The target is a bacterial protein containing a DUF4143 domain, and the sequence used here may cover only one domain of it. The site is a largely hydrophobic surface formed by several strands, a helical stretch near the C-terminus and adjoining loops, with a few acidic side chains among them.

Target sequence: MCHFLSDVEGYKTDLHFLRDVEGREVDFLVTENRRPWFAVEVKAGSKEVSKNLTYFGQRLEIPFRYQVVSEKDVDIRKDTVRIISLDRFLVSLV

Starting nanobody: DVQLQASGGGSVQAGGSLRLSCVASQNILTILAMGWYRQVPGSQRERVALILGPRTFYAGSVEGRFTISRDNAKNSIYLQMNNLKPEDSAVYYCRAIRYNAYWGQGTQVTVSS

Co-folded model of the target and the binder:
């Protein structure tokens, strides 16, 4: 997470639901000045990387891709996705 | 910066209900996460309920009894607390995460037997 941007007034961030015409979904994408910033998919577990998060991450060139899980003490990278526990994810936003 | 004003605490008998409110100074559609935490003296704050994007999360001890909701027109989130138990007694804090983490002032909830 790019913490240095948290202090810059005037950046416009927006939250978007991601779904394509074939029904692939990711819970949300955050854009900054209309540029993709990070996407989040909430999953129960960390065993498999979200295929939809990988798909949209590549297609929309999303630089940060988070699979947020309910398991505690998870923070690992599989492929281009960071699989991370909810409470750790919330800390990383600040 | 986000300023948060929490209200709605009070005293209630076990089995009763309360509704907490938290008003944000910023448009809550731009806030990534908002939620409620509670603290009993001598313990750390625990997450009670959270909205993260389109998703909601609850502590196991309150699931099925508490409901978090948002009202975008009023820039507010709410915590509807039903079937209250004495162990729900605590100071409740609302929290918002945008670029930084922000806390509201606490509101006391007291549930008597």
């Amino acid at each position: 997470m790019c913490h240095f941007l948290s202090d810059v007034e005037g950046y416009k961030t927006d939250l978007h639901f991601l779904r394509d015409v074939e029904g692939r979904e990711v819970d949300f994408l955050v854009t900054e000045n209309r540029r993709p910033w990070f996407a989040v998919e909430v999953k129960a577990g960390s065993k498999e990387v979200s295929k939809n998060l990988t798909y949209f991450g590549q297609r929309l060139e999303i630089p940060f891709r988070y699979q947020v899980v309910s398991e505690k003490d998870v923070d690992i990278r599989k492929d281009t996705v960071r699989i991370i526990s909810l409470d750790r994810f919330l800390v990383s936003l600040v | 910066d986000v300023q948060l004003q929490a209200s709605g605490g009070g005293s209630v008998q076990a089995g009763g209900s309360l509704r907490l409110s938290c008003v944000a100074s910023q448009n809550i559609l731009t806030i990534l996460a908002m939620g409620w935490y509670r603290q009993v003296p001598g313990s750390q704050r625990e997450r009670v309920a959270l909205i993260l994007g389109p998703r909601t999360f609850y502590a196991g001890s309150v699931e099925g009894r508490f409901t978090i909701s948002r009202d975008n027109a009023k820039n507010s989130i709410y915590l509807q607390m039903n079937n209250l138990k004495p162990e729900d007694s605590a100071v409740y804090y609302c929290r918002a995460i945008r670029y930084n983490a922000y806390w509201g002032q606490g509101t006391q909830v007291t549930v008597s037997s």

Residues are numbered sequentially along each chain, not by an antibody scheme. All structures and outcomes here come from computer prediction, with nothing measured at the bench. Each mutant is built on the current lead and compared with it, beginning with the starting nanobody.

The first mutant has valine in place of Phe57 and glutamine in place of Tyr99. Phe57, in CDR2, rests against target Val42 and Leu86, while Tyr99, in CDR3, hydrogen-bonds to the backbone of target Tyr11. The mutant is a far poorer predicted binder, with no reliable placement on the target. Removing two aromatic side chains may weaken both loops' hold, but their effects cannot be separated.

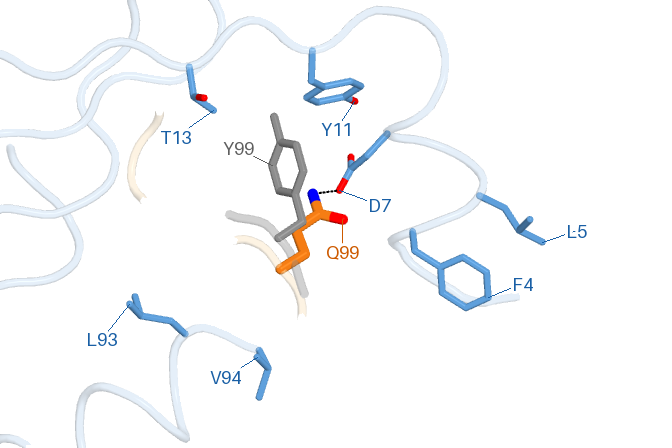
Glutamine in place of Tyr99 near target Tyr11 and Thr13, with the old side chain gray, the new one orange and target residues blue. Each close-up shows one of several predicted models, with close polar atoms joined by dashes; only those that persist from model to model count as bonds in the text.

Next comes phenylalanine in place of Leu50, a CDR2 residue touching Leu86 and Leu90 on the target's helical stretch. This is a poorer predicted binder. The ring keeps Leu90 but loses Leu86, which suggests that a flat, bulky group fits here less well than a branched one.

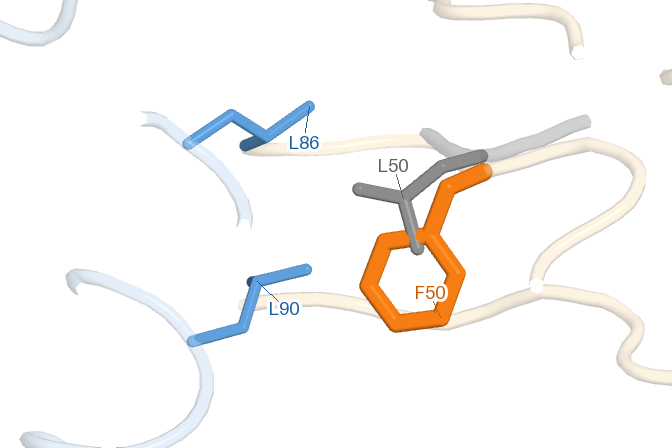
Phenylalanine in place of Leu50, with target Leu86 and Leu90.

Proline in place of Leu52 changes a CDR2 side chain that lies against target Phe28 and Phe89. The result is a much poorer predicted binder, and its position on the target is uncertain. Proline has less reach and constrains the backbone, so it probably gives up hydrophobic contact and may distort the loop.

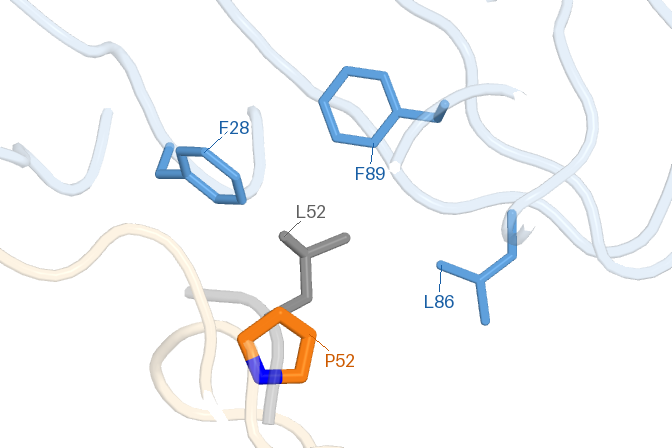
Proline in place of Leu52, overlaid on the earlier design's pose, with target Phe28, Leu86 and Phe89.

Two CDR2 edits follow together, arginine in place of Gly53 and tyrosine in place of Phe57. The glycine only grazes target Leu15 and Phe28, and the phenylalanine contacts Val42 and Leu86. They make a far poorer predicted binder, for which no dependable complex emerges. Either a large charged group at 53 or a hydroxyl at 57 could be unwelcome in these nonpolar surroundings.

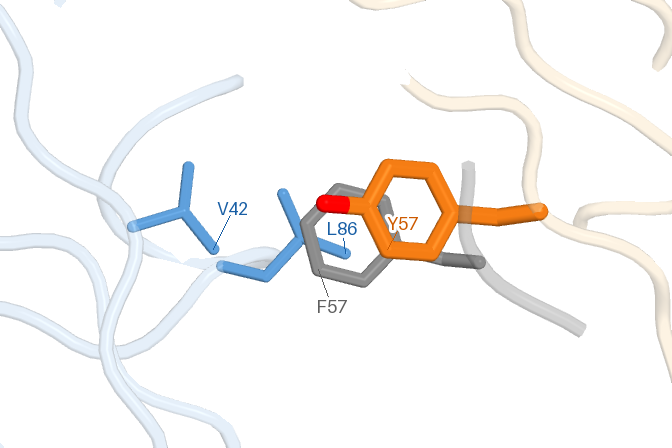
Tyrosine in place of Phe57, with target Val42 and Leu86.

Arginine in place of Tyr99 replaces the CDR3 residue that hydrogen-bonds to the target's Tyr11 backbone. This mutant is a better predicted binder and becomes the current lead. Arg99 forms a salt bridge with target Glu32 and lies against Trp37. A long cationic side chain seems well suited to a spot where an acid and an aromatic ring sit together.

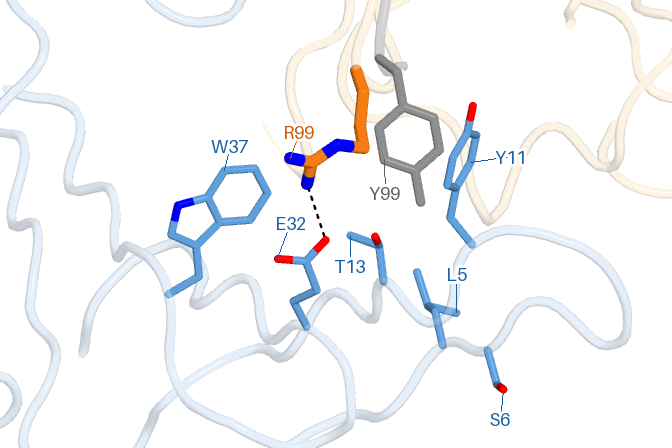
Arginine in place of Tyr99, with target Tyr11, Thr13, Glu32 and Trp37.

The next mutant carries methionine in place of Gly53 and isoleucine in place of Pro54. The glycine sits lightly by target Leu15 and Phe28, and the proline meets Asp27 and Phe28. It is a much poorer predicted binder and cannot be docked with confidence. Glycine and proline both shape backbones, so replacing them may disrupt the CDR2 turn.

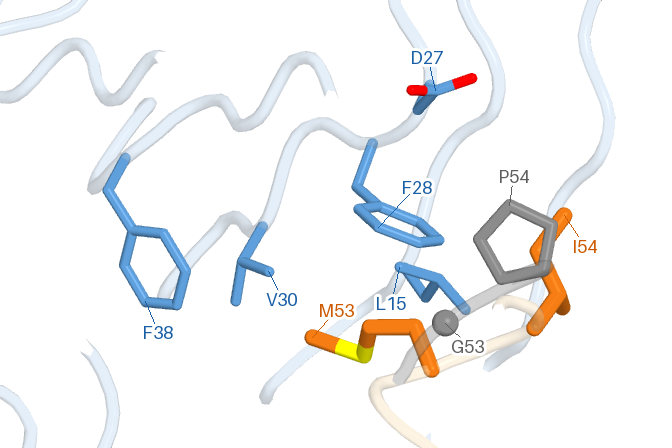
Methionine in place of Gly53 and isoleucine in place of Pro54, with target Leu15, Asp27 and Phe28.

In CDR3, leucine in place of Ile97 alters a residue that touches target Leu90 and Leu93. The edit gives a poorer predicted binder. Leu97 retains Leu90 but not Leu93. The two side chains are the same size and branch differently, so the lost contact is a plausible cost of the change in shape.

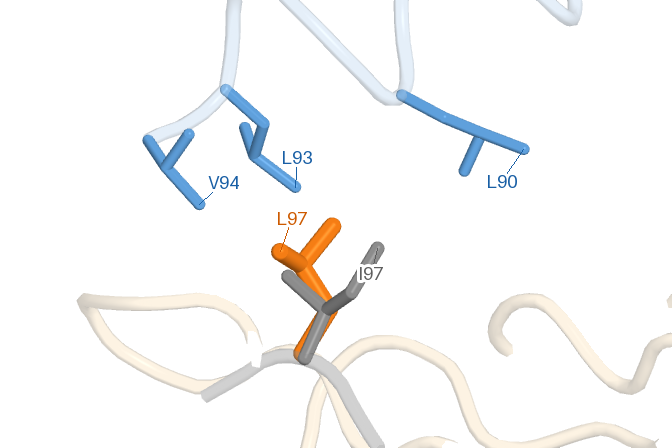
Leucine in place of Ile97, with target Leu90, Leu93 and Val94.

Leucine in place of Gly53 is a single edit at the residue that skims target Leu15 and Phe28. It yields a far poorer predicted binder with no trustworthy pose. Position 53 can therefore do this damage alone, and may account for the earlier pairs that included it. Even a hydrophobic side chain seems to lack room here, or the turn may need glycine's flexibility.

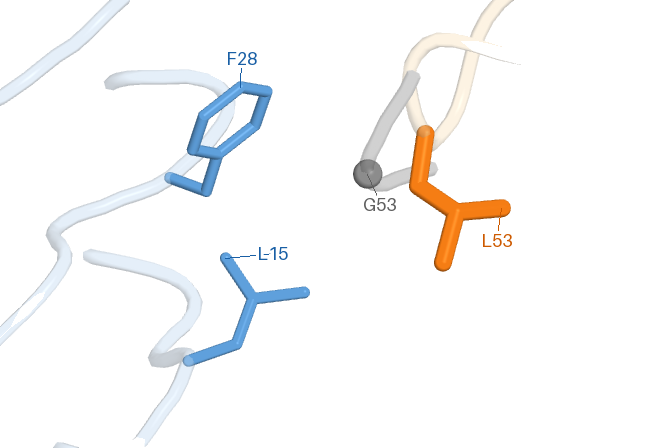
Leucine in place of Gly53, with target Leu15 and Phe28.

Methionine in place of Leu29 is paired with glutamine in place of Asn100. Leu29, in CDR1, has no consistent contact with the target, and Asn100, in CDR3, just brushes target Val94. The mutant is a comparable predicted binder, and the current lead stays. Met29 remains unengaged and Gln100 still only brushes Val94, as might be expected of conservative edits at the periphery.

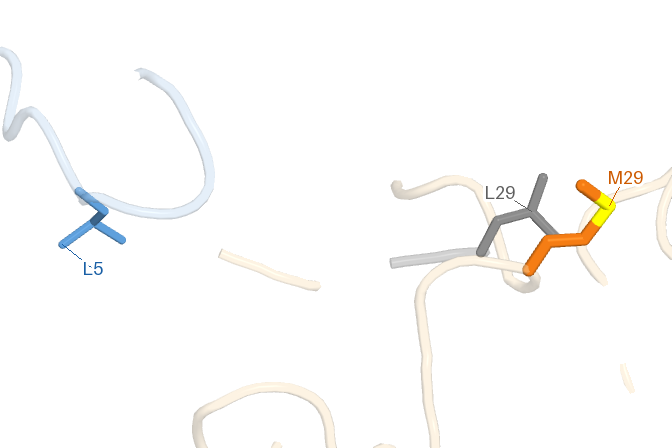
Methionine in place of Leu29, with target Leu5.

Back in CDR2, the edits are phenylalanine in place of Leu52 and isoleucine in place of Pro54. The leucine contacts target Phe28 and Phe89, and the proline Asp27 and Phe28. Together they produce a much poorer predicted binder. Phe52 keeps the leucine's partners and adds Val40, Leu86 and Leu90, while Ile54 meets Phe17 instead of the proline's partners. Binder Ile97 also loses target Leu93. The larger ring may wedge the surfaces apart, although neither edit is isolated, and broader contact at one position evidently does not ensure a better interface.

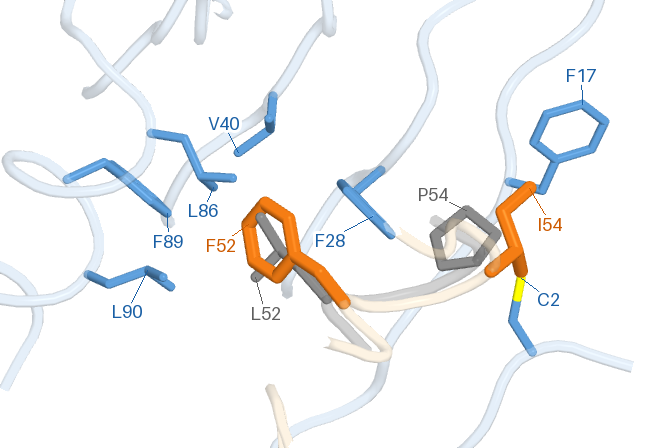
Phenylalanine in place of Leu52 and isoleucine in place of Pro54, with target Phe17, Phe28, Val40, Leu86, Phe89 and Leu90.

Phenylalanine in place of Leu32 comes with lysine in place of Arg98. In the current lead, CDR1's Leu32 sits against target Phe28, Phe38 and Leu93, and CDR3's Arg98 makes only glancing contact with Tyr11. This is a better predicted binder, and both edits are carried forward. Phe32 holds the leucine's partners and also reaches Val30. Lys98 has no persistent contact, and binder Ile97 loses target Leu93. Fuller occupation of an aromatic patch is an attractive explanation, but the gain belongs to the pair.

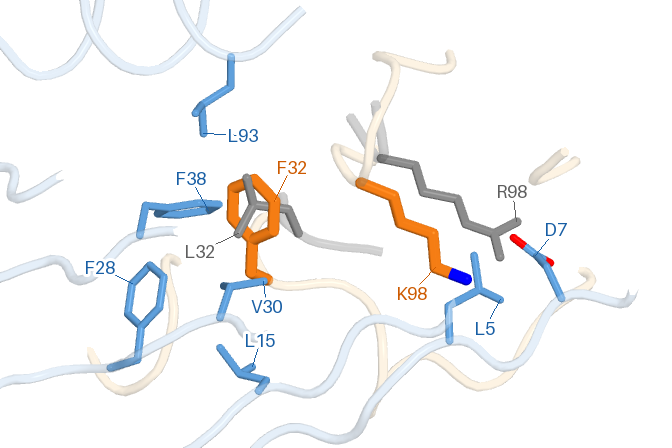
Phenylalanine in place of Leu32 and lysine in place of Arg98, with target Phe28, Val30, Phe38 and Leu93.

Glutamine in place of Thr30 changes a CDR1 residue that leans on target Phe4. The mutant is neither a better nor a poorer predicted binder, and the edit is not kept. Gln30 contacts Val8 and Thr13, with a backbone hydrogen bond to Thr13. These new interactions may simply offset the loss of Phe4.

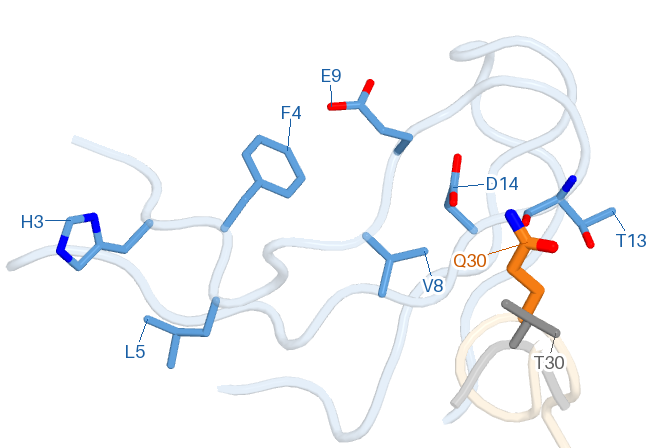
Glutamine in place of Thr30, with target Phe4, Val8 and Thr13.

Leucine in place of Ile97 now appears in a background containing Phe32 and Lys98, where the isoleucine touches only target Leu90. This time it makes a better predicted binder, which becomes the current lead. Leu97 likewise touches Leu90, and binder Leu52 loses target Phe89, so the contacts do not explain the gain. The earlier penalty may have vanished because there is no longer a Leu93 contact to give up. The same edit can have opposite effects as its neighbors change.

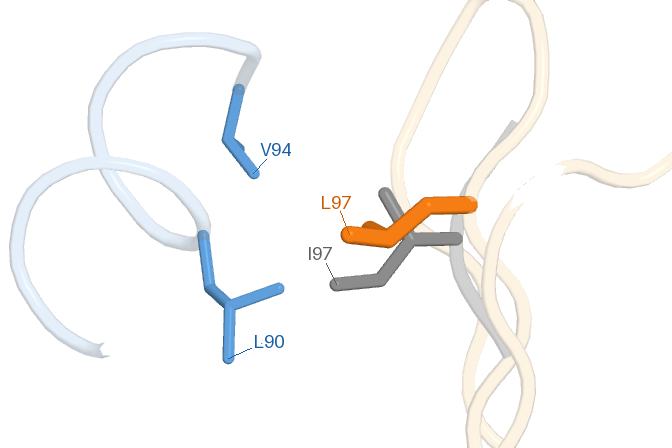
Leucine in place of Ile97, with target Leu90 and Val94.

With isoleucine in place of Phe57, the edit falls on the CDR2 ring that spans target Val42 and Leu86. A poorer predicted binder results. Ile57 reaches Leu86 but not Val42, so hydrophobic character alone seems insufficient without the ring's reach.

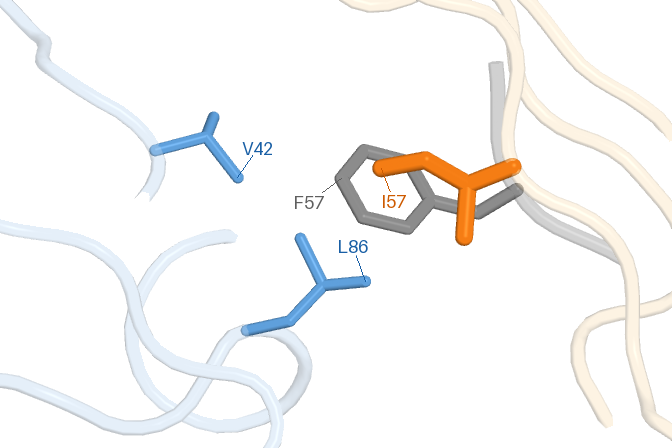
Isoleucine in place of Phe57, with target Val42 and Leu86.

Valine in place of Gly53 adds a side chain where the current lead has faint contact with target Phe17 and Phe28. The mutant is a poorer predicted binder. Val53 meets target Leu15, as does binder Phe32, yet these gains do not compensate. The penalty is milder than with leucine in the earlier background, consistent with a tight or flexible turn that tolerates bulk badly.

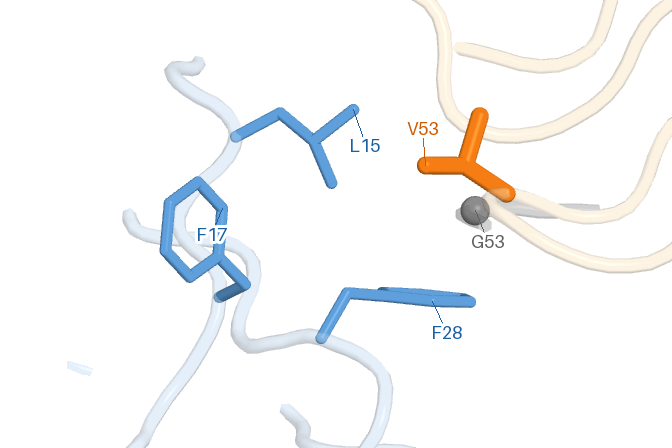
Valine in place of Gly53, with target Leu15, Phe17 and Phe28.

The next pair is phenylalanine in place of Arg55 and tyrosine in place of Leu97. Arg55, in CDR2, forms a salt bridge with target Asp27 and lies along Val42, while Leu97 touches Leu90. The mutant is a far poorer predicted binder, without a convincing bound arrangement. Phenylalanine cannot supply the salt bridge and tyrosine may crowd the helical stretch, so either edit could be responsible.

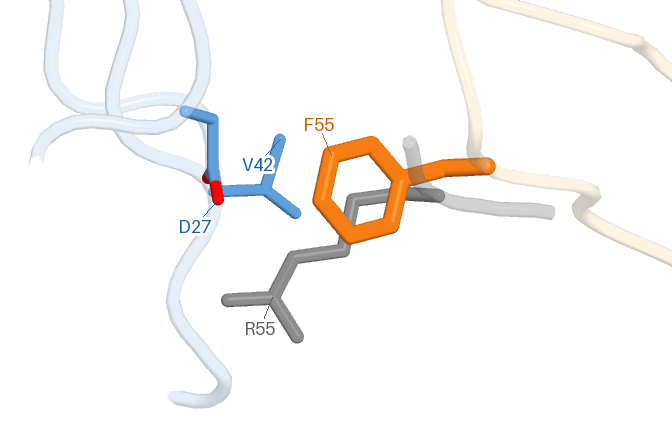
Phenylalanine in place of Arg55, with target Asp27 and Val42.

Isoleucine in place of Leu50 is combined with arginine in place of Pro54. In the current lead, the leucine contacts target Leu86 and Leu90, and the proline Phe17 and Asp27. The combination is a better predicted binder and takes over as the current lead. Ile50 keeps only Leu90, Arg54 keeps only Phe17, and binder Ala101 loses target Val94. The contacts thus offer no clear explanation. Arginine may sit favorably against the Phe17 ring or add useful charge near Asp27, but it forms no salt bridge and neither edit is tested alone.

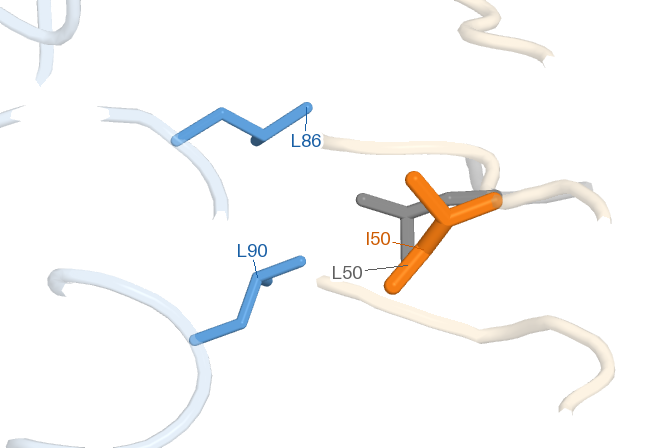
Isoleucine in place of Leu50, with target Leu86 and Leu90.

Another mutant has isoleucine in place of Leu29 and aspartate in place of Arg55. Leu29 now grazes target Leu15, and Arg55 still pairs with Asp27 and touches Val42. This one is a much poorer predicted binder. Ile29 grazes Leu15 as before, whereas Asp55 keeps Val42 but brings a negative charge close to Asp27. The nanobody shifts on the target, and binder Phe32 loses target Phe89. Turning attraction into repulsion is the likeliest cause, though the accompanying edit cannot be excluded.

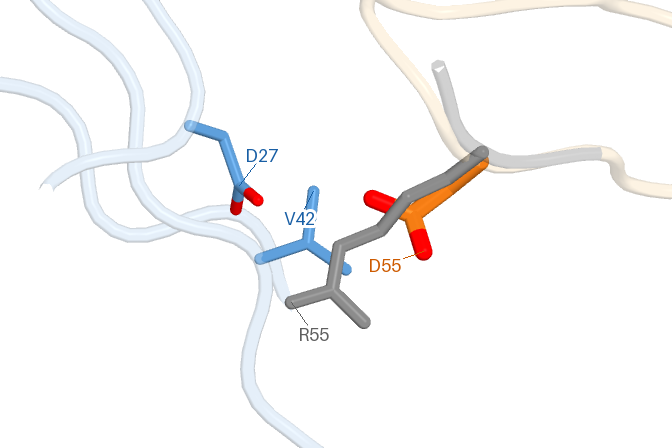
Aspartate in place of Arg55, with target Asp27 and Val42.

The best design overall carries Phe32, Ile50, Arg54, Leu97, Lys98 and Arg99. It is a far better predicted binder than the starting nanobody, and its interface is modelled with confidence.

Final sequence: DVQLQASGGGSVQAGGSLRLSCVASQNILTIFAMGWYRQVPGSQRERVAIILGRRTFYAGSVEGRFTISRDNAKNSIYLQMNNLKPEDSAVYYCRALKRNAYWGQGTQVTVSS

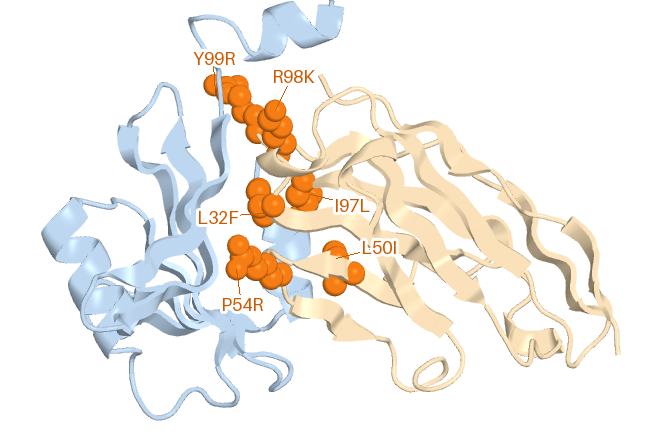
The final complex, with the target pale blue, the binder pale orange and the side chains that differ from the start as orange spheres.

The predictions favor a binder that covers this target's hydrophobic surface with well-fitted nonpolar side chains. Binder Phe32 lies among target Phe28, Val30, Phe38, Phe89 and Leu93, and Phe57 spans Val42 and Leu86. Medium-sized aliphatic residues complete the cover, with Leu52 against target Phe28, and Ile50 and Leu97 against Leu90. The preferred branching at 97 depends on the rest of the design.

Around this core, the predictions favor positive charges facing the target's acids. Binder Arg55 pairs with Asp27, framework Arg47 with Asp87, and Arg99 with Glu32 while also touching Tyr11, Thr13 and Trp37. Of these, only Arg99 is supported by a single-edit comparison. Binder Arg54 against Phe17, Lys98 against Thr13 and a hydrogen bond from Arg95 to the Leu90 backbone also appear in the final model, though their individual worth is unknown.

Position 53 is best left as glycine. The predictions disfavor proline at 52, phenylalanine at 50 and a shorter side chain such as isoleucine at 57. On the evidence of paired edits, they also disfavor losing the positive charge at 55, whether to an aromatic ring or to an acid facing target Asp27.